# Nanobody variants against a DUF4160 protein

The target is a DUF4160 domain-containing protein from Caulobacteraceae.

Target sequence: MPTIAFFYGIAIRMYFNDHAPAHVHAYHGGLEARFDIATGKMIDGRLGRKQRKIVENWILMYGRELNAAWTAVRNDETPERIPGPDTDHDI

Starting nanobody, numbered sequentially along the chain: QLQLVESGGGLVQPGGSLRLSCAASGFTFSHYPMAWVRQPHGKGLEYIATISQVADKDWYSDSVKGRFTISRDNAKNTLYLQMNSLKPEDTAMYYCARLKLTTTGYEEAYKGQGTQVTVSS

Predicted complex (target, then binder):
Amino acid sequence: MPTIAFFYGIAIRMYFNDHAPAHVHAYHGGLEARFDIATGKMIDGRLGRKQRKIVENWILMYGRELNAAWTAVRNDETPERIPGPDTDHDI
Amino acid sequence: QLQLVESGGGLVQPGGSLRLSCAASGFTFSHYPMAWVRQPHGKGLEYIATISQVADKDWYSDSVKGRFTISRDNAKNTLYLQMNSLKPEDTAMYYCARLKLTTTGYEEAYKGQGTQVTVSS
Repeated sequence: MPTIAFFYGIAIRMYFNDHAPAHVHAYHGGLEARFDIATGKMIDGRLGRKQRKIVENWILMYGRELNAAWTAVRNDETPERIPGPDTDHDI
Repeated sequence: QLQLVESGGGLVQPGGSLRLSCAASGFTFSHYPMAWVRQPHGKGLEYIATISQVADKDWYSDSVKGRFTISRDNAKNTLYLQMNSLKPEDTAMYYCARLKLTTTGYEEAYKGQGTQVTVSS
């Protein structure tokens, strides 16, 4: 399961052969939540309130790159890591 | 060092045009969404335009929509602002800004020294 981004202590991952709709998994502080790539909204799971907002805003900005990564994992290809923000610290 | 260097400002008559440039260095330009912000003398910062890292999204404030165009050339590490139909109220210091992801959205975190635009008869 590739980690495709890391920021503010949040790891963003995609899984090969995961179910539609296109989504990412966000991990922070032992918590995990799934986010819809098209809407940026949390589908299920839990994150801290600040981390949830950060992930939502990030997905809305990087939707094009996230869709490309989803296509890659659906084809059993390694997705490109999505750079930025370059800050890696808890909120 | 992160550097953002604005240029292309000057004195122009109402209805005129200017093209601002911003040369970026010290970071991977194509990884970051960018903005133009402006500050009229004695007033706060105003966001006027933003552009995503691959230029697939942009936004304009109502005050400039239809008159200004933000663009970027990632191969040249340069951000642009084409300003048309300039008005006296566009008079301000204009800054190129790298945006930072926050809980409220993307906000300016790093800006250059600015370039002055003065629109006067």

All structures and effects on binding here are computed rather than measured, and reflect a prediction model's judgement of the interface.

## CDR3 and the target's helical face

Problem: What does T103->D + Y106->F do to the starting binder?

Solution: It gives a predicted gain and becomes the running best. D103 keeps the backbone hydrogen bond to target N57 and the contact with target K50, while F106 reaches target Y62 as well as M61. An acid may suit the nearby lysines, and a ring without a hydroxyl may suit the nonpolar surface, but neither substitution can be credited alone.

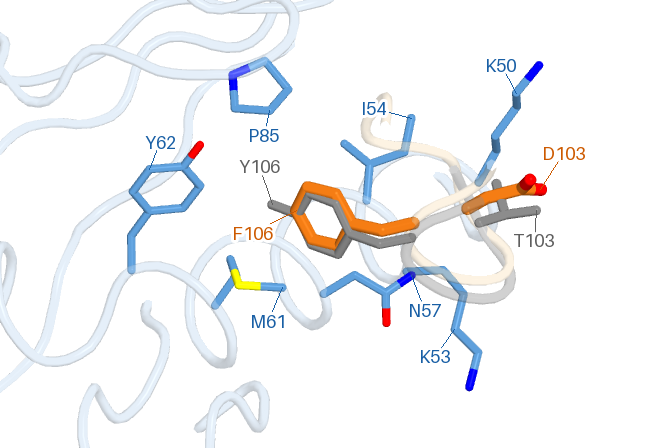
T103->D + Y106->F near target K50, N57, M61 and Y62, with old side chains gray, new ones orange and target residues blue. In every panel, a dashed line is a polar contact in that particular model; the discussion ignores those that don't recur across predictions.

Problem: Next door, how does the binder take T102->G?

Solution: The predicted loss is large. T102 hydrogen-bonds to target N57 through its backbone, which glycine could also do, yet the mutant cannot be placed reliably. Glycine's flexibility may unsettle the loop that presents this bond.

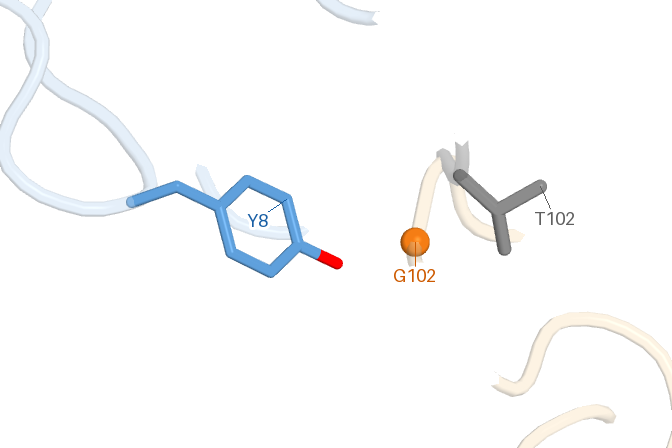
T102->G laid onto the earlier pose, near target Y8.

## CDR2 beside target M61

Problem: What follows from S52->Y in the binder?

Solution: A large predicted loss follows. S52 only grazes target M61, and the tyrosine mutant has no dependable modelled complex. A light contact need not mean spare room, and the ring probably does not fit.

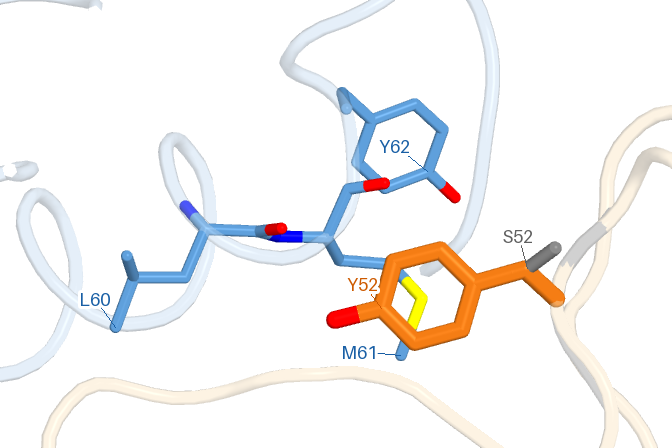
S52->Y laid onto the earlier pose, beside target L60, M61 and Y62.

Problem: And Q53->P, one position along?

Solution: This is a predicted gain, and P53 joins the running best. Glutamine hydrogen-bonds to target E65 and the backbone of M61; proline gives up both bonds and rests against target M61 and Y62. Binder V54 now meets target R64 and E65, and binder D56 forms a salt bridge with that arginine. Proline's rigid ring may hold the loop in a better-fitting shape.

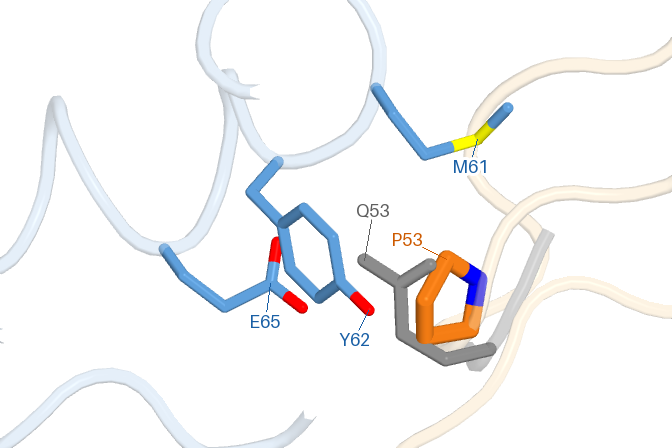
Q53->P with target M61, Y62 and E65.

Problem: How does the binder fare with S52->I?

Solution: It suffers a large predicted loss. Serine's faint contact with target M61 gives way to an uncertain placement of the whole binder. Isoleucine is a natural partner for methionine, so its branched bulk is the likelier trouble.

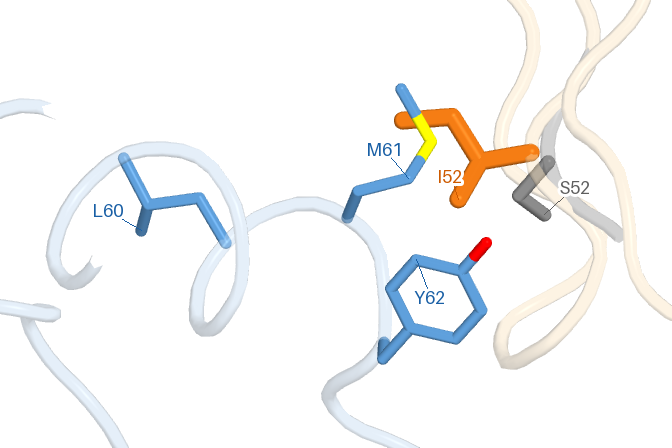
S52->I laid onto the earlier pose, beside target L60, M61 and Y62.

## The nonpolar surface around target W58 and M61

Problem: What happens with L101->F in the binder's CDR3?

Solution: The result is a large predicted loss. Leucine nestles among target F7, Y8, I54, N57, W58 and P85. Phenylalanine keeps most of these and adds G84, but stops packing against Y8, although its backbone bond there survives. Binder D103 also loses its bond to target N57, suggesting that the larger ring displaces the loop.

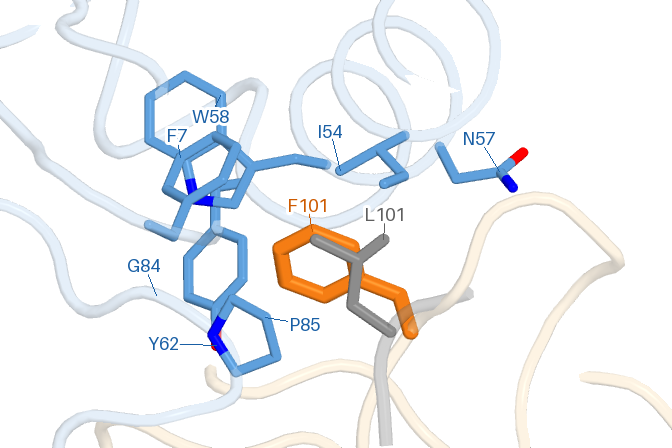
L101->F among target F7, I54, N57, W58, G84 and P85.

Problem: With P53 now in the binder, what does S52->Y do?

Solution: Again it brings a large predicted loss. Serine still brushes target M61, and tyrosine again leaves the complex unsettled, so the intolerance holds with either neighbour.

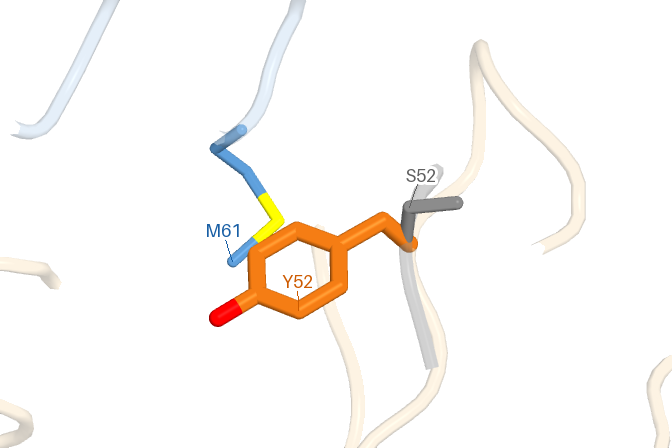
S52->Y laid onto the earlier pose, next to target M61.

Problem: What about P33->I + S52->I, spanning CDR1 and CDR2?

Solution: The pair produces a large predicted loss. Binder P33 and S52 both face target M61, and no trustworthy arrangement emerges once they are replaced. S52->I fares similarly alone, so this says little about I33.

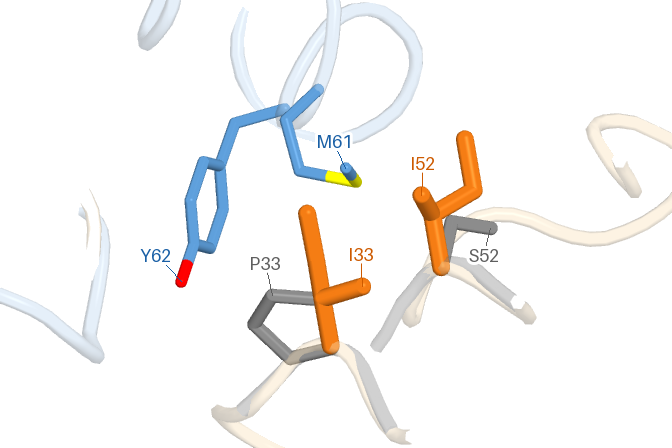
P33->I + S52->I laid onto the earlier pose, by target M61 and Y62.

Problem: How does the binder respond to L101->E?

Solution: It shows a large predicted loss. Leucine's contacts with target F7, I54 and W58 are hydrophobic, and the mutant finds no convincing position. Burying a charge among such residues probably costs too much.

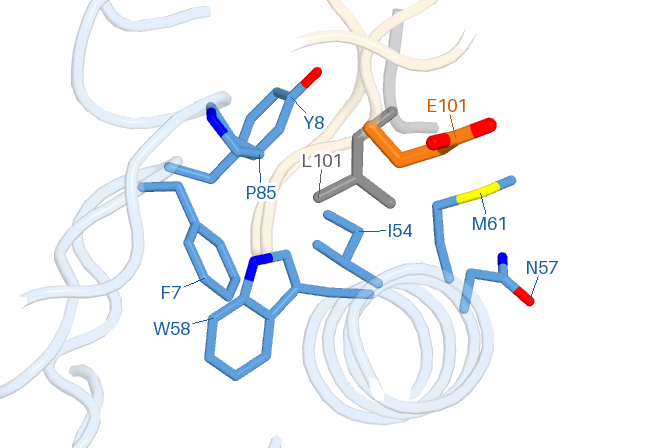
L101->E laid onto the earlier pose, among target F7, Y8, I54 and W58.

Problem: Within CDR1, what comes of Y32->N + P33->V?

Solution: A loss is predicted. Binder Y32 lies against target D88, whereas N32 hardly reaches it. V33 keeps target M61 and adds Y62. Removing the aromatic ring or proline's rigidity could be responsible, and this mutant cannot separate the two.

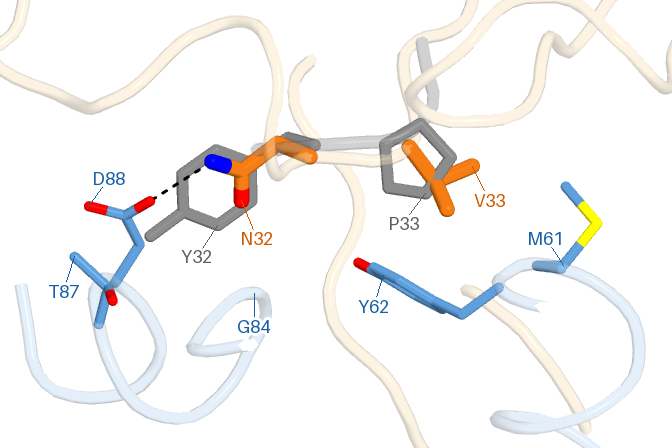
Y32->N + P33->V near target M61, Y62 and D88.

## The binder's loops along target K50 to E65

Problem: What is the effect of G105->N in CDR3?

Solution: It is a predicted loss. Both residues merely skim target N57, so the local contacts do not explain it. Farther away, binder D56 loses its salt bridge to target R64, which may reflect a small shift in the fit.

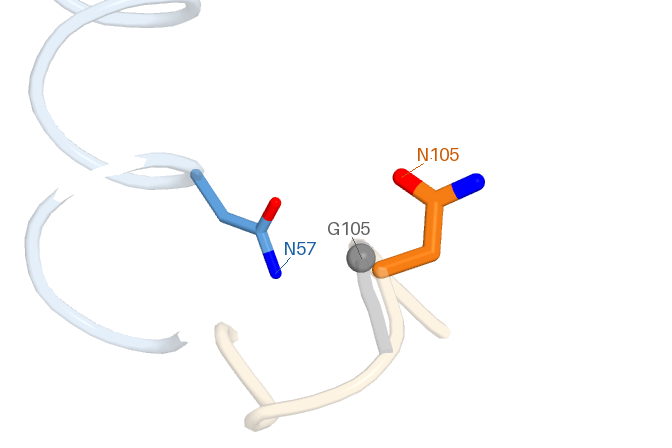
G105->N beside target N57.

Problem: Where does S52->T + D103->L leave the binder?

Solution: It ends up with a large predicted loss. T52 presses against target M61, while L103 touches target Y8 and I54 but gives up K50 and the bond to N57. Binder W59 picks up target L60, yet binder K57 loses its bond to that residue, D56 its salt bridge, and L101 its contact with target F7. The whole interface seems to shift, and either substitution could be the cause.

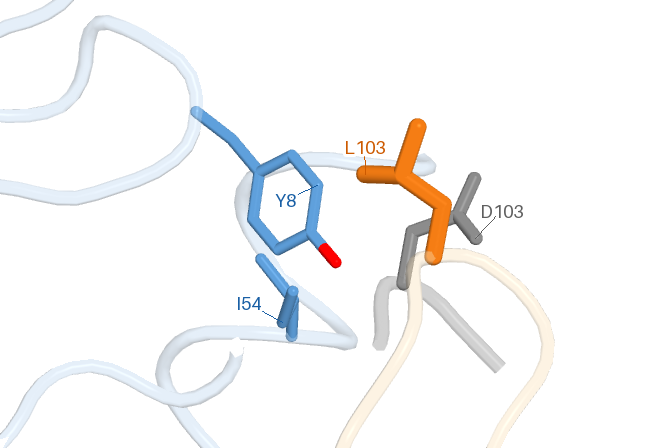
D103->L near target Y8 and I54, with the old binder laid onto the new pose.

Problem: What does V54->A do in CDR2?

Solution: It yields a large predicted gain and is carried into the running best. Valine touches target R64 and E65, while alanine keeps only R64. Across the interface, binder Y32 and K100 now meet target D86, and binder R98 forms a salt bridge with it, though the bridge from binder D56 disappears. The smaller side chain plausibly lets the nanobody settle toward the target's acidic loop.

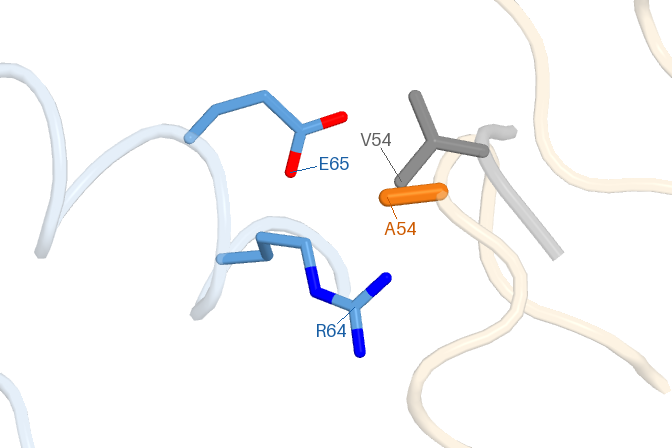
V54->A with target R64 and E65.

Problem: How does D103->E compare with this running best?

Solution: Predicted binding is essentially unchanged, so D103 stays. Both acids contact target K50 and I54 and bond to N57 through the backbone, so the extra length seems to matter little.

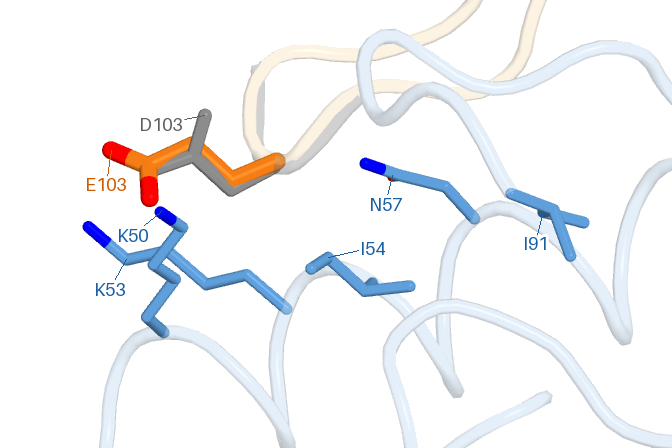
D103->E near target K50, K53, I54 and N57.

Problem: What should we expect from D56->H in the binder?

Solution: The answer is a predicted loss. Aspartate lies against target R64 and hydrogen-bonds to its backbone; histidine retains only the packing. That bond apparently outweighs any repulsion between aspartate and nearby target E65.

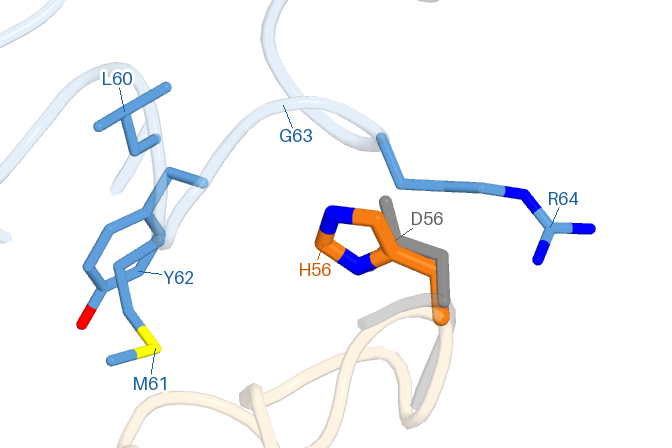
D56->H beside target L60 through R64.

Problem: What does L101->R + T102->S do to the binder?

Solution: It causes a large predicted loss. L101 and T102 make backbone bonds to target Y8, D86 and N57, but the mutant has no reliable placement. A charge in leucine's nonpolar site is the likely cause, as with glutamate, although S102 is not tested alone.

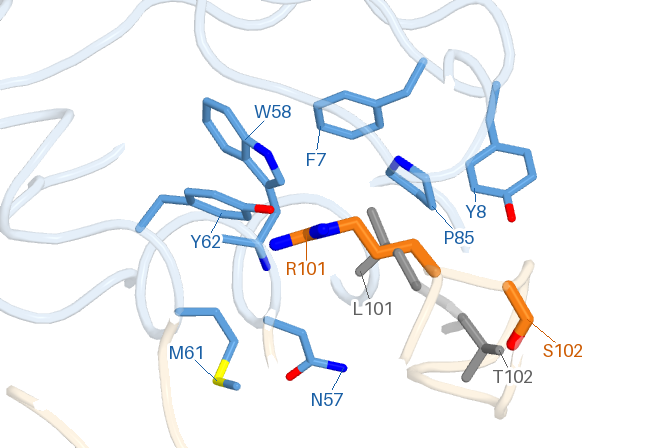
L101->R + T102->S laid onto the earlier pose, among target F7, Y8, N57 and W58.

## The whole interface

The best design carries Q53->P + V54->A + T103->D + Y106->F, with a confidently modelled interface and a large predicted gain over the start.

Final sequence: QLQLVESGGGLVQPGGSLRLSCAASGFTFSHYPMAWVRQPHGKGLEYIATISPAADKDWYSDSVKGRFTISRDNAKNTLYLQMNSLKPEDTAMYYCARLKLTDTGFEEAYKGQGTQVTVSS

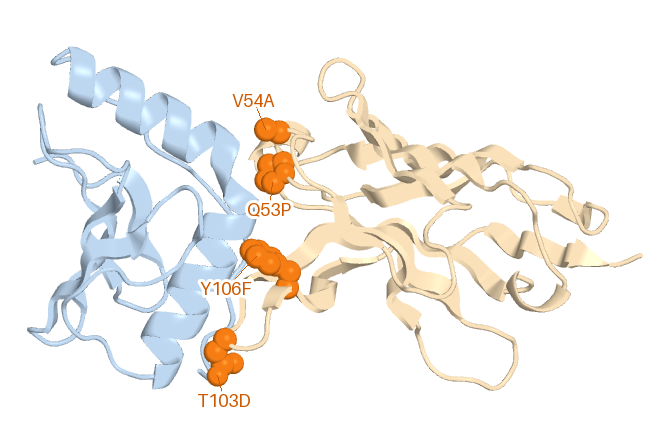
The final complex, with the target pale blue, the binder pale orange and side chains that differ from the start as orange spheres.

In CDR3, the predictions favor leucine at 101 in the hollow lined by target F7, Y8, I54 and W58, followed by threonine at 102 and either acid at 103, whose backbones bond to target N57. Binder P33, P53, W59 and F106 give target M61 a nonpolar surround. In CDR2, they favor small side chains at 52 and 54, proline between them, and aspartate at 56 to reach the backbone of target R64. Basic binder residues R98 and K100 pair with target D86 and D88.

The predictions argue against bulk at binder position 52, a charge or aromatic ring at 101, glycine at 102, asparagine at 105 and histidine at 56.